The starting design was a 66-residue minibinder that laid two helices against a largely helical face of a DUF29 domain-containing protein from Gloeothece. All structures and binding effects described here were computed, and none was measured.

Target sequence: MQTYDGDFYQWTVEQAQALRQRDLDSLDWDNLIEEIESLGKSDYARVSSKVMRIIQHKLKIDYVAIPECIKHWQHEIKVWQKDIKRQISPSMIRKLLVDLDELFLDAKDLVLDEYDVELPQECPYSLDELVSSEKR

Starting binder: QSYMEVLYDLYEAMLEFAEALKEEAEELGPGASPELIQMIADLEDMIRNLRSYLRRMEAEEAAAAQ

The binder's first helix ran from target F8 and Y9 to L19, R20 and L24. Its second helix covered target W29, I33 and I36 with nonpolar side chains and ended in salt bridges to target D43 and R46. Each new design was made from, and compared with, the template, meaning the best binder up to that point.

The first design combined D9→N, M14→L and S52→P. D9 had formed a salt bridge with target R20, M14 had rested on target L19 and I36, and S52 had hydrogen-bonded to target D43. The set was predicted to impair binding, and no reliable placement emerged. Proline, which lacks the amide hydrogen a helix needs, was a plausible but unproven cause.

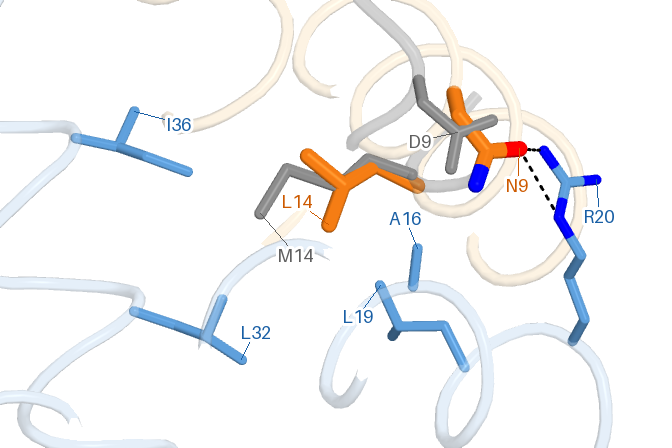
D9→N and M14→L near target L19, R20 and I36, with old side chains gray, new ones orange and target residues blue. The close-ups each come from a single predicted structure, whose polar contacts are dashed; a bond that most other predictions lack is treated as absent in the text.

Next, D9→N was joined by Q1→S and L7→Y. Q1 had made a backbone hydrogen bond with target Y9, and L7 had leaned on target F8. Together they were predicted to improve binding, and this became the template. Y7 reached target F8, I36 and L39 and hydrogen-bonded to E35, while N9 kept a hydrogen bond to target R20 and S1 had no lasting partner. A broad ring with a polar tip may suit this greasy patch bordered by an acid, though no mutation was isolated.

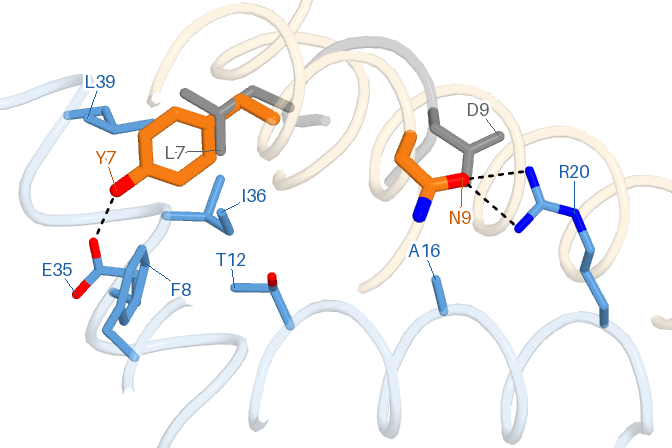
L7→Y and D9→N beside target F8, R20, E35 and L39.

Y7→M replaced that tyrosine, and M39→I changed a residue lying against target L24 and W29. The pair was predicted to diminish binding. I39 kept both partners, and M7 still met target F8 and L39 but could not hydrogen-bond to E35. Binder Y3 took up that bond, apparently without making good the change.

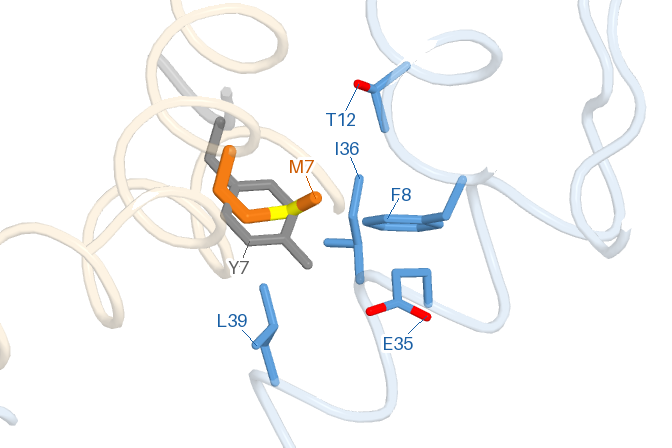
Y7→M with target F8, E35 and L39.

F17→M and L43→M altered neighboring contacts: F17 had touched target L19, R22, L24, L27 and W29, and L43 had touched W29. This design was predicted to impair binding. M17 no longer reached target L27 or W29, while M43 added L19. Two flexible methionines may have cost more to order on binding than they returned.

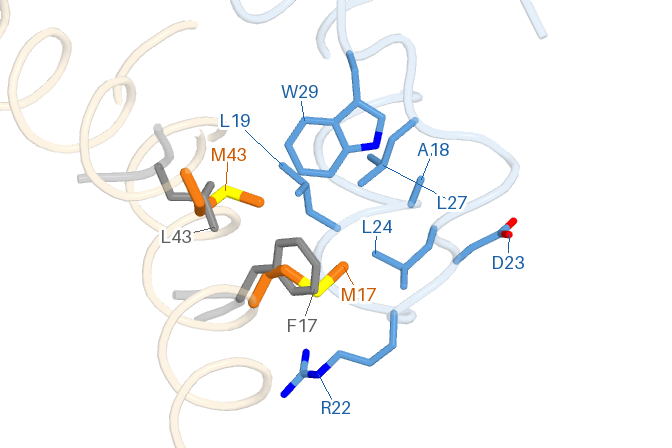
F17→M and L43→M among target L19, L24, L27 and W29.

On the second helix, R48→E changed a residue with no persistent partner, and Y53→H one that had rested on target L39. The combination was predicted to boost binding and was carried forward. E48 hydrogen-bonded to target S89 and S91, including the S91 backbone. H53 kept target L39 and added a hydrogen bond to D43, while binder S52 now bonded to the backbone of target Q87. A carboxylate suits the exposed donors near the start of a helix, and it probably also relieved repulsion from target R94, which had lain close to R48 at the outset. Either mutation could have contributed.

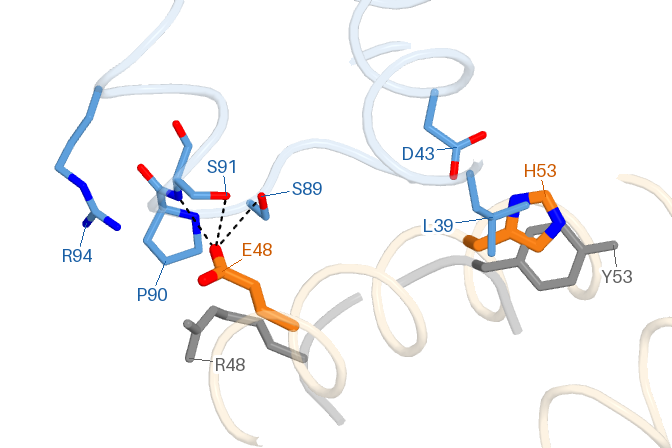
Y53→H and R48→E near target L39, D43, S89, S91 and R94.

V6→M, M39→H and L54→V followed. V6 had contacted target Y9 and T12, M39 had covered target L24 and W29, and L54 had no regular partner. The three were predicted to diminish binding. M6 gained target F8 and V54 stayed out of contact, but H39 lost target L24, and binder D42 no longer lay against target W29. Histidine may have been too polar for this patch.

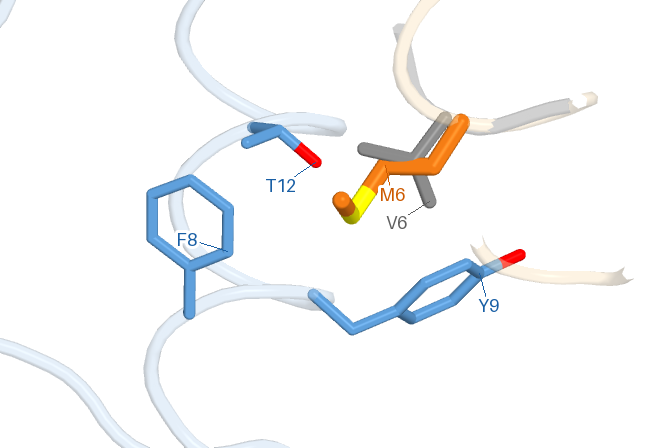
V6→M beside target F8, Y9 and T12.

N49→D and L50→A changed two residues that had sat on target I36, with N49 also touching G40. They were predicted to impair binding severely, and the complex could not be modelled with confidence. Alanine would cover less of target I36, and aspartate would bring a charge close to target E37. Either could have been costly.

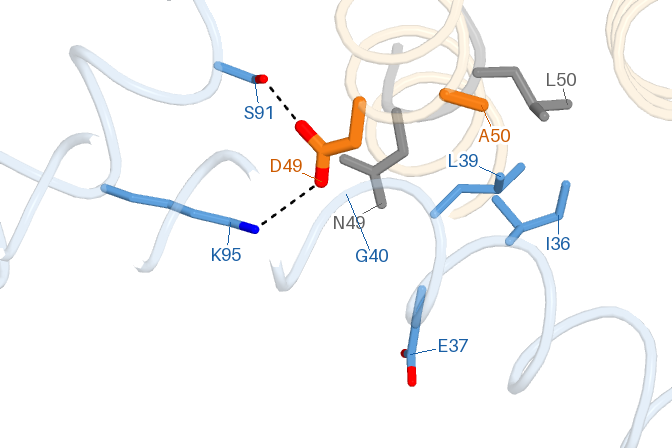
N49→D and L50→A near target I36, E37 and G40.

V6→M and M39→H were then tried without the change at position 54, again replacing the valine on target Y9 and T12 and the methionine on target L24 and W29. The pair, too, was predicted to impair binding. M6 again reached target F8, and H39 again lost L24. L54→V was thus not needed for the setback.

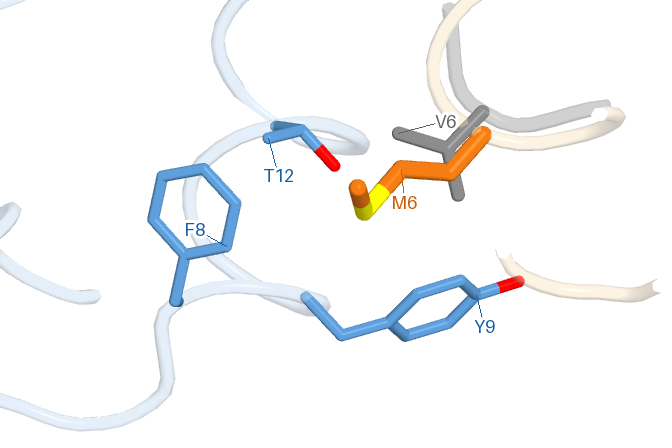
V6→M against target F8, Y9 and T12.

Another design carried Y7→F, E48→I and A59→R. Y7 had hydrogen-bonded to target E35, E48 to target S89 and S91, and A59 had touched target R86. These mutations were predicted to diminish binding sharply, leaving no dependable pose. Neither F7 nor I48 could make the old side-chain hydrogen bonds, and R59 would face another arginine, so several explanations were open.

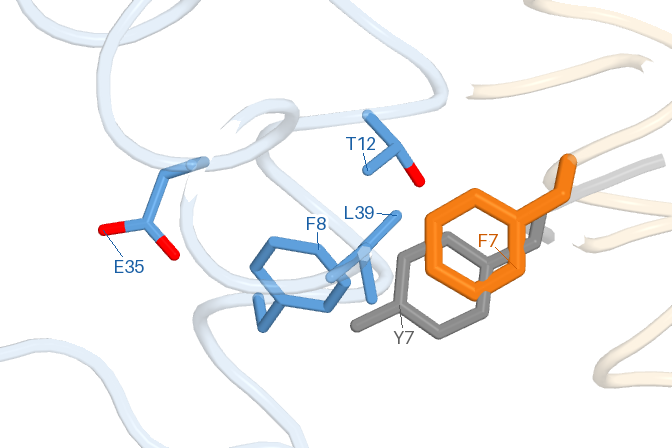
Y7→F near target F8, E35 and L39.

D45→N, at a position without a stable contact, was paired with S52→P, which replaced the serine bonded to the backbone of target Q87. This was predicted to impair binding. N45 merely grazed target E37. P52 met target M92 but gave up the hydrogen bond, and binder E48 lost hold of target S89, suggesting that proline had disturbed this stretch of helix.

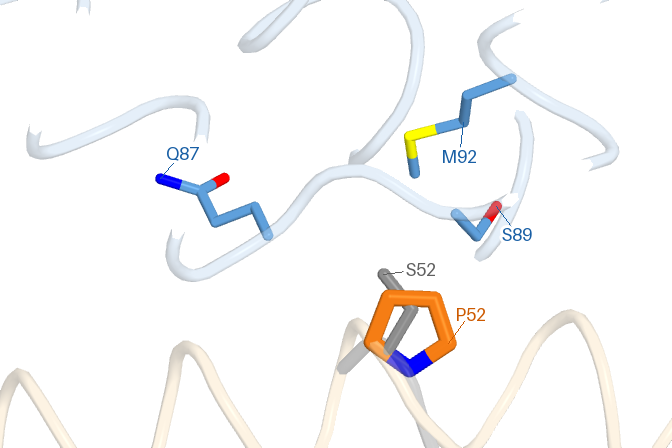
S52→P with target Q87, S89 and M92.

D45→N then appeared with E26→A, neither original residue having held on to the target. The design was predicted to leave binding essentially unchanged, and the template was kept. A26 made no contact, and N45 again only brushed target E37. This pointed to proline as the likelier problem in the preceding design.

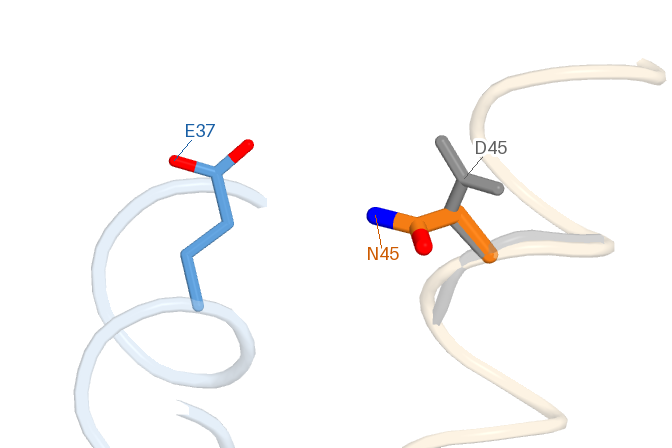
D45→N beside target E37.

M14→L replaced a methionine on target L19, while M39→H replaced the one on target L24 and W29. The two were predicted to diminish binding. L14 kept target L19, whereas H39 once more lost L24 and binder D42 slipped off target W29. The same losses had accompanied every H39 design, making histidine the leading suspect.

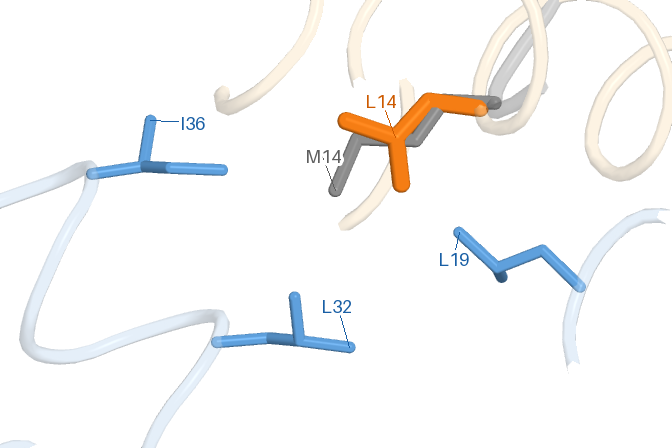
M14→L near target L19, L32 and I36.

N9→D, Y11→L and S52→A came next. N9 had hydrogen-bonded to target R20, Y11 had lacked a consistent partner, and S52 had bonded to target Q87. The set was predicted to impair binding greatly. D9 restored the salt bridge to target R20 and L11 made no contact, but A52 only skimmed the target, and binder Y7 lost its bond to target E35. The lost hydrogen bonds may have outweighed the regained charge pair.

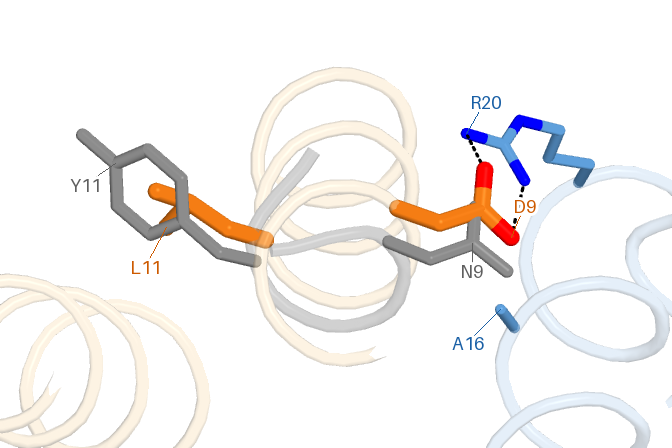
N9→D and Y11→L, with target A16 and R20.

A13→V enlarged a residue tucked against target A16, L19 and R20, and D42→E lengthened one that had touched target I33 and hydrogen-bonded to W29. The pair was predicted to diminish binding markedly, and its placement was uncertain. Branched valine may have crowded a close approach between helices, or glutamate may have overshot the tryptophan.

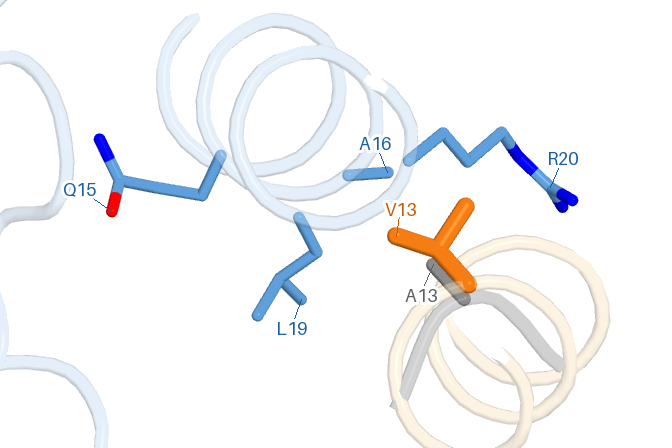
A13→V, superimposed on the template's pose, with target A16, L19 and R20.

Y7→E, L10→I and E48→D involved the tyrosine bonded to target E35, a leucine on target T12, Q15 and A16, and the glutamate at target S89 and S91. They were predicted to impair binding heavily, with no trustworthy pose. E7 would confront target E35 with a like charge, I10 would alter the fit, and the shorter D48 might fall short of the serines.

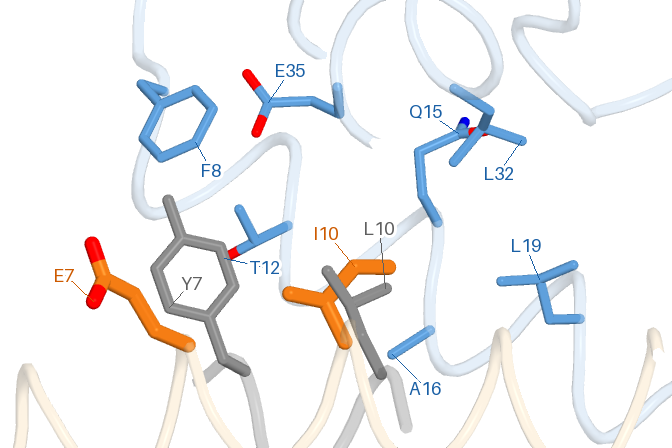
L10→I and Y7→E near target F8, T12, A16 and E35.

D42→M and L43→R replaced two residues that had flanked target W29. This design was predicted to diminish binding substantially. Neither new side chain held a contact, and the binder shifted, with Y11 taking the place of Y7 at target E35 and L39. Losing the hydrogen bond to target W29 while putting a charge against its ring may have unseated the helix.

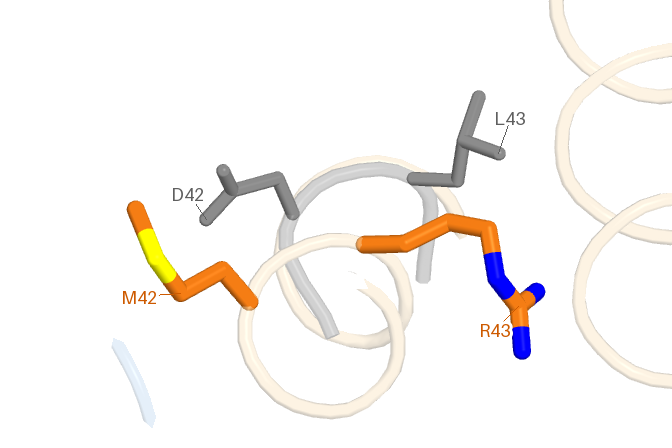
D42→M and L43→R, with the old binder superimposed on the new pose and no target residue near enough to draw.

V6→M returned alongside A13→G and F17→L. V6 had rested on target Y9 and T12, A13 on target A16, L19 and R20, and F17 on target L19, R22, L24 and L27. The three were predicted to improve binding, giving a new template. M6 added target F8, G13 was scarcely in contact, L17 kept only target R22 and L24, and binder N9 lost its bonds to target R20. These mostly reduced contacts did not explain the gain, though smaller side chains may have let the helix settle more comfortably. The result further implicated H39 in the earlier M6 designs.

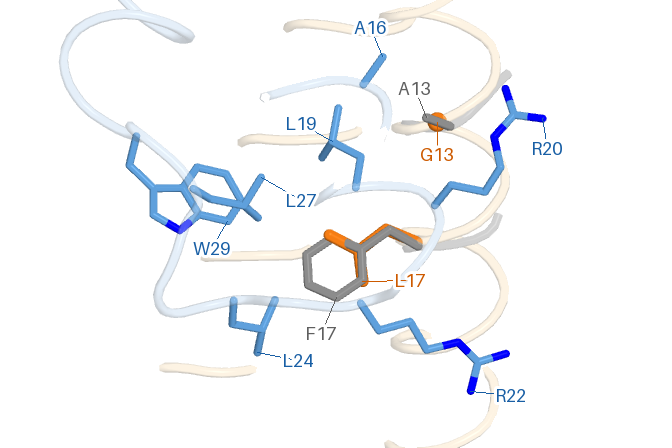
F17→L and A13→G near target L19, R20, R22 and L24.

That design was the best overall. It carried Q1→S, V6→M, L7→Y, D9→N, A13→G, F17→L, R48→E and Y53→H, had a confidently modelled interface, and was predicted to improve binding greatly over the start.

Final binder: SSYMEMYYNLYEGMLELAEALKEEAEELGPGASPELIQMIADLEDMIENLRSHLRRMEAEEAAAAQ

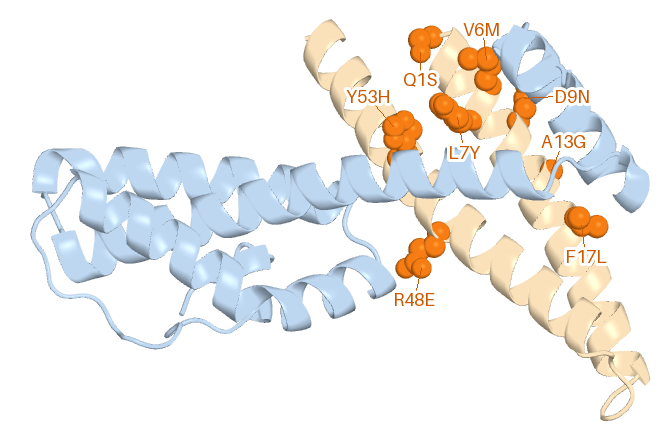
The final complex, with the target pale blue, the binder pale orange and side chains that differ from the start as orange spheres.

The predictions favored a nonpolar core edged with hydrogen bonds, although grouped mutations left individual contributions uncertain. On the binder's first helix, M6, L10, M14 and L17 covered the strip from target F8 to L24, tyrosine at 7 bridged target L39 and E35, and position 13 was best left small. On the second, M39, L43, M46 and L50 covered target L24, W29 and I36, with D42 and N49 alongside. The polar end favored glutamate at 48 for target S89 and S91, serine at 52 for target Q87, and histidine at 53 and arginine at 56 for target D43. The predictions argued against histidine at 39, proline at 52 and stripping positions 7, 48 or 52 of their hydrogen-bonding groups. More tentatively, they disfavored a branched residue at 13, a positive charge against target W29, and charges facing their like at target E35, E37 or R86.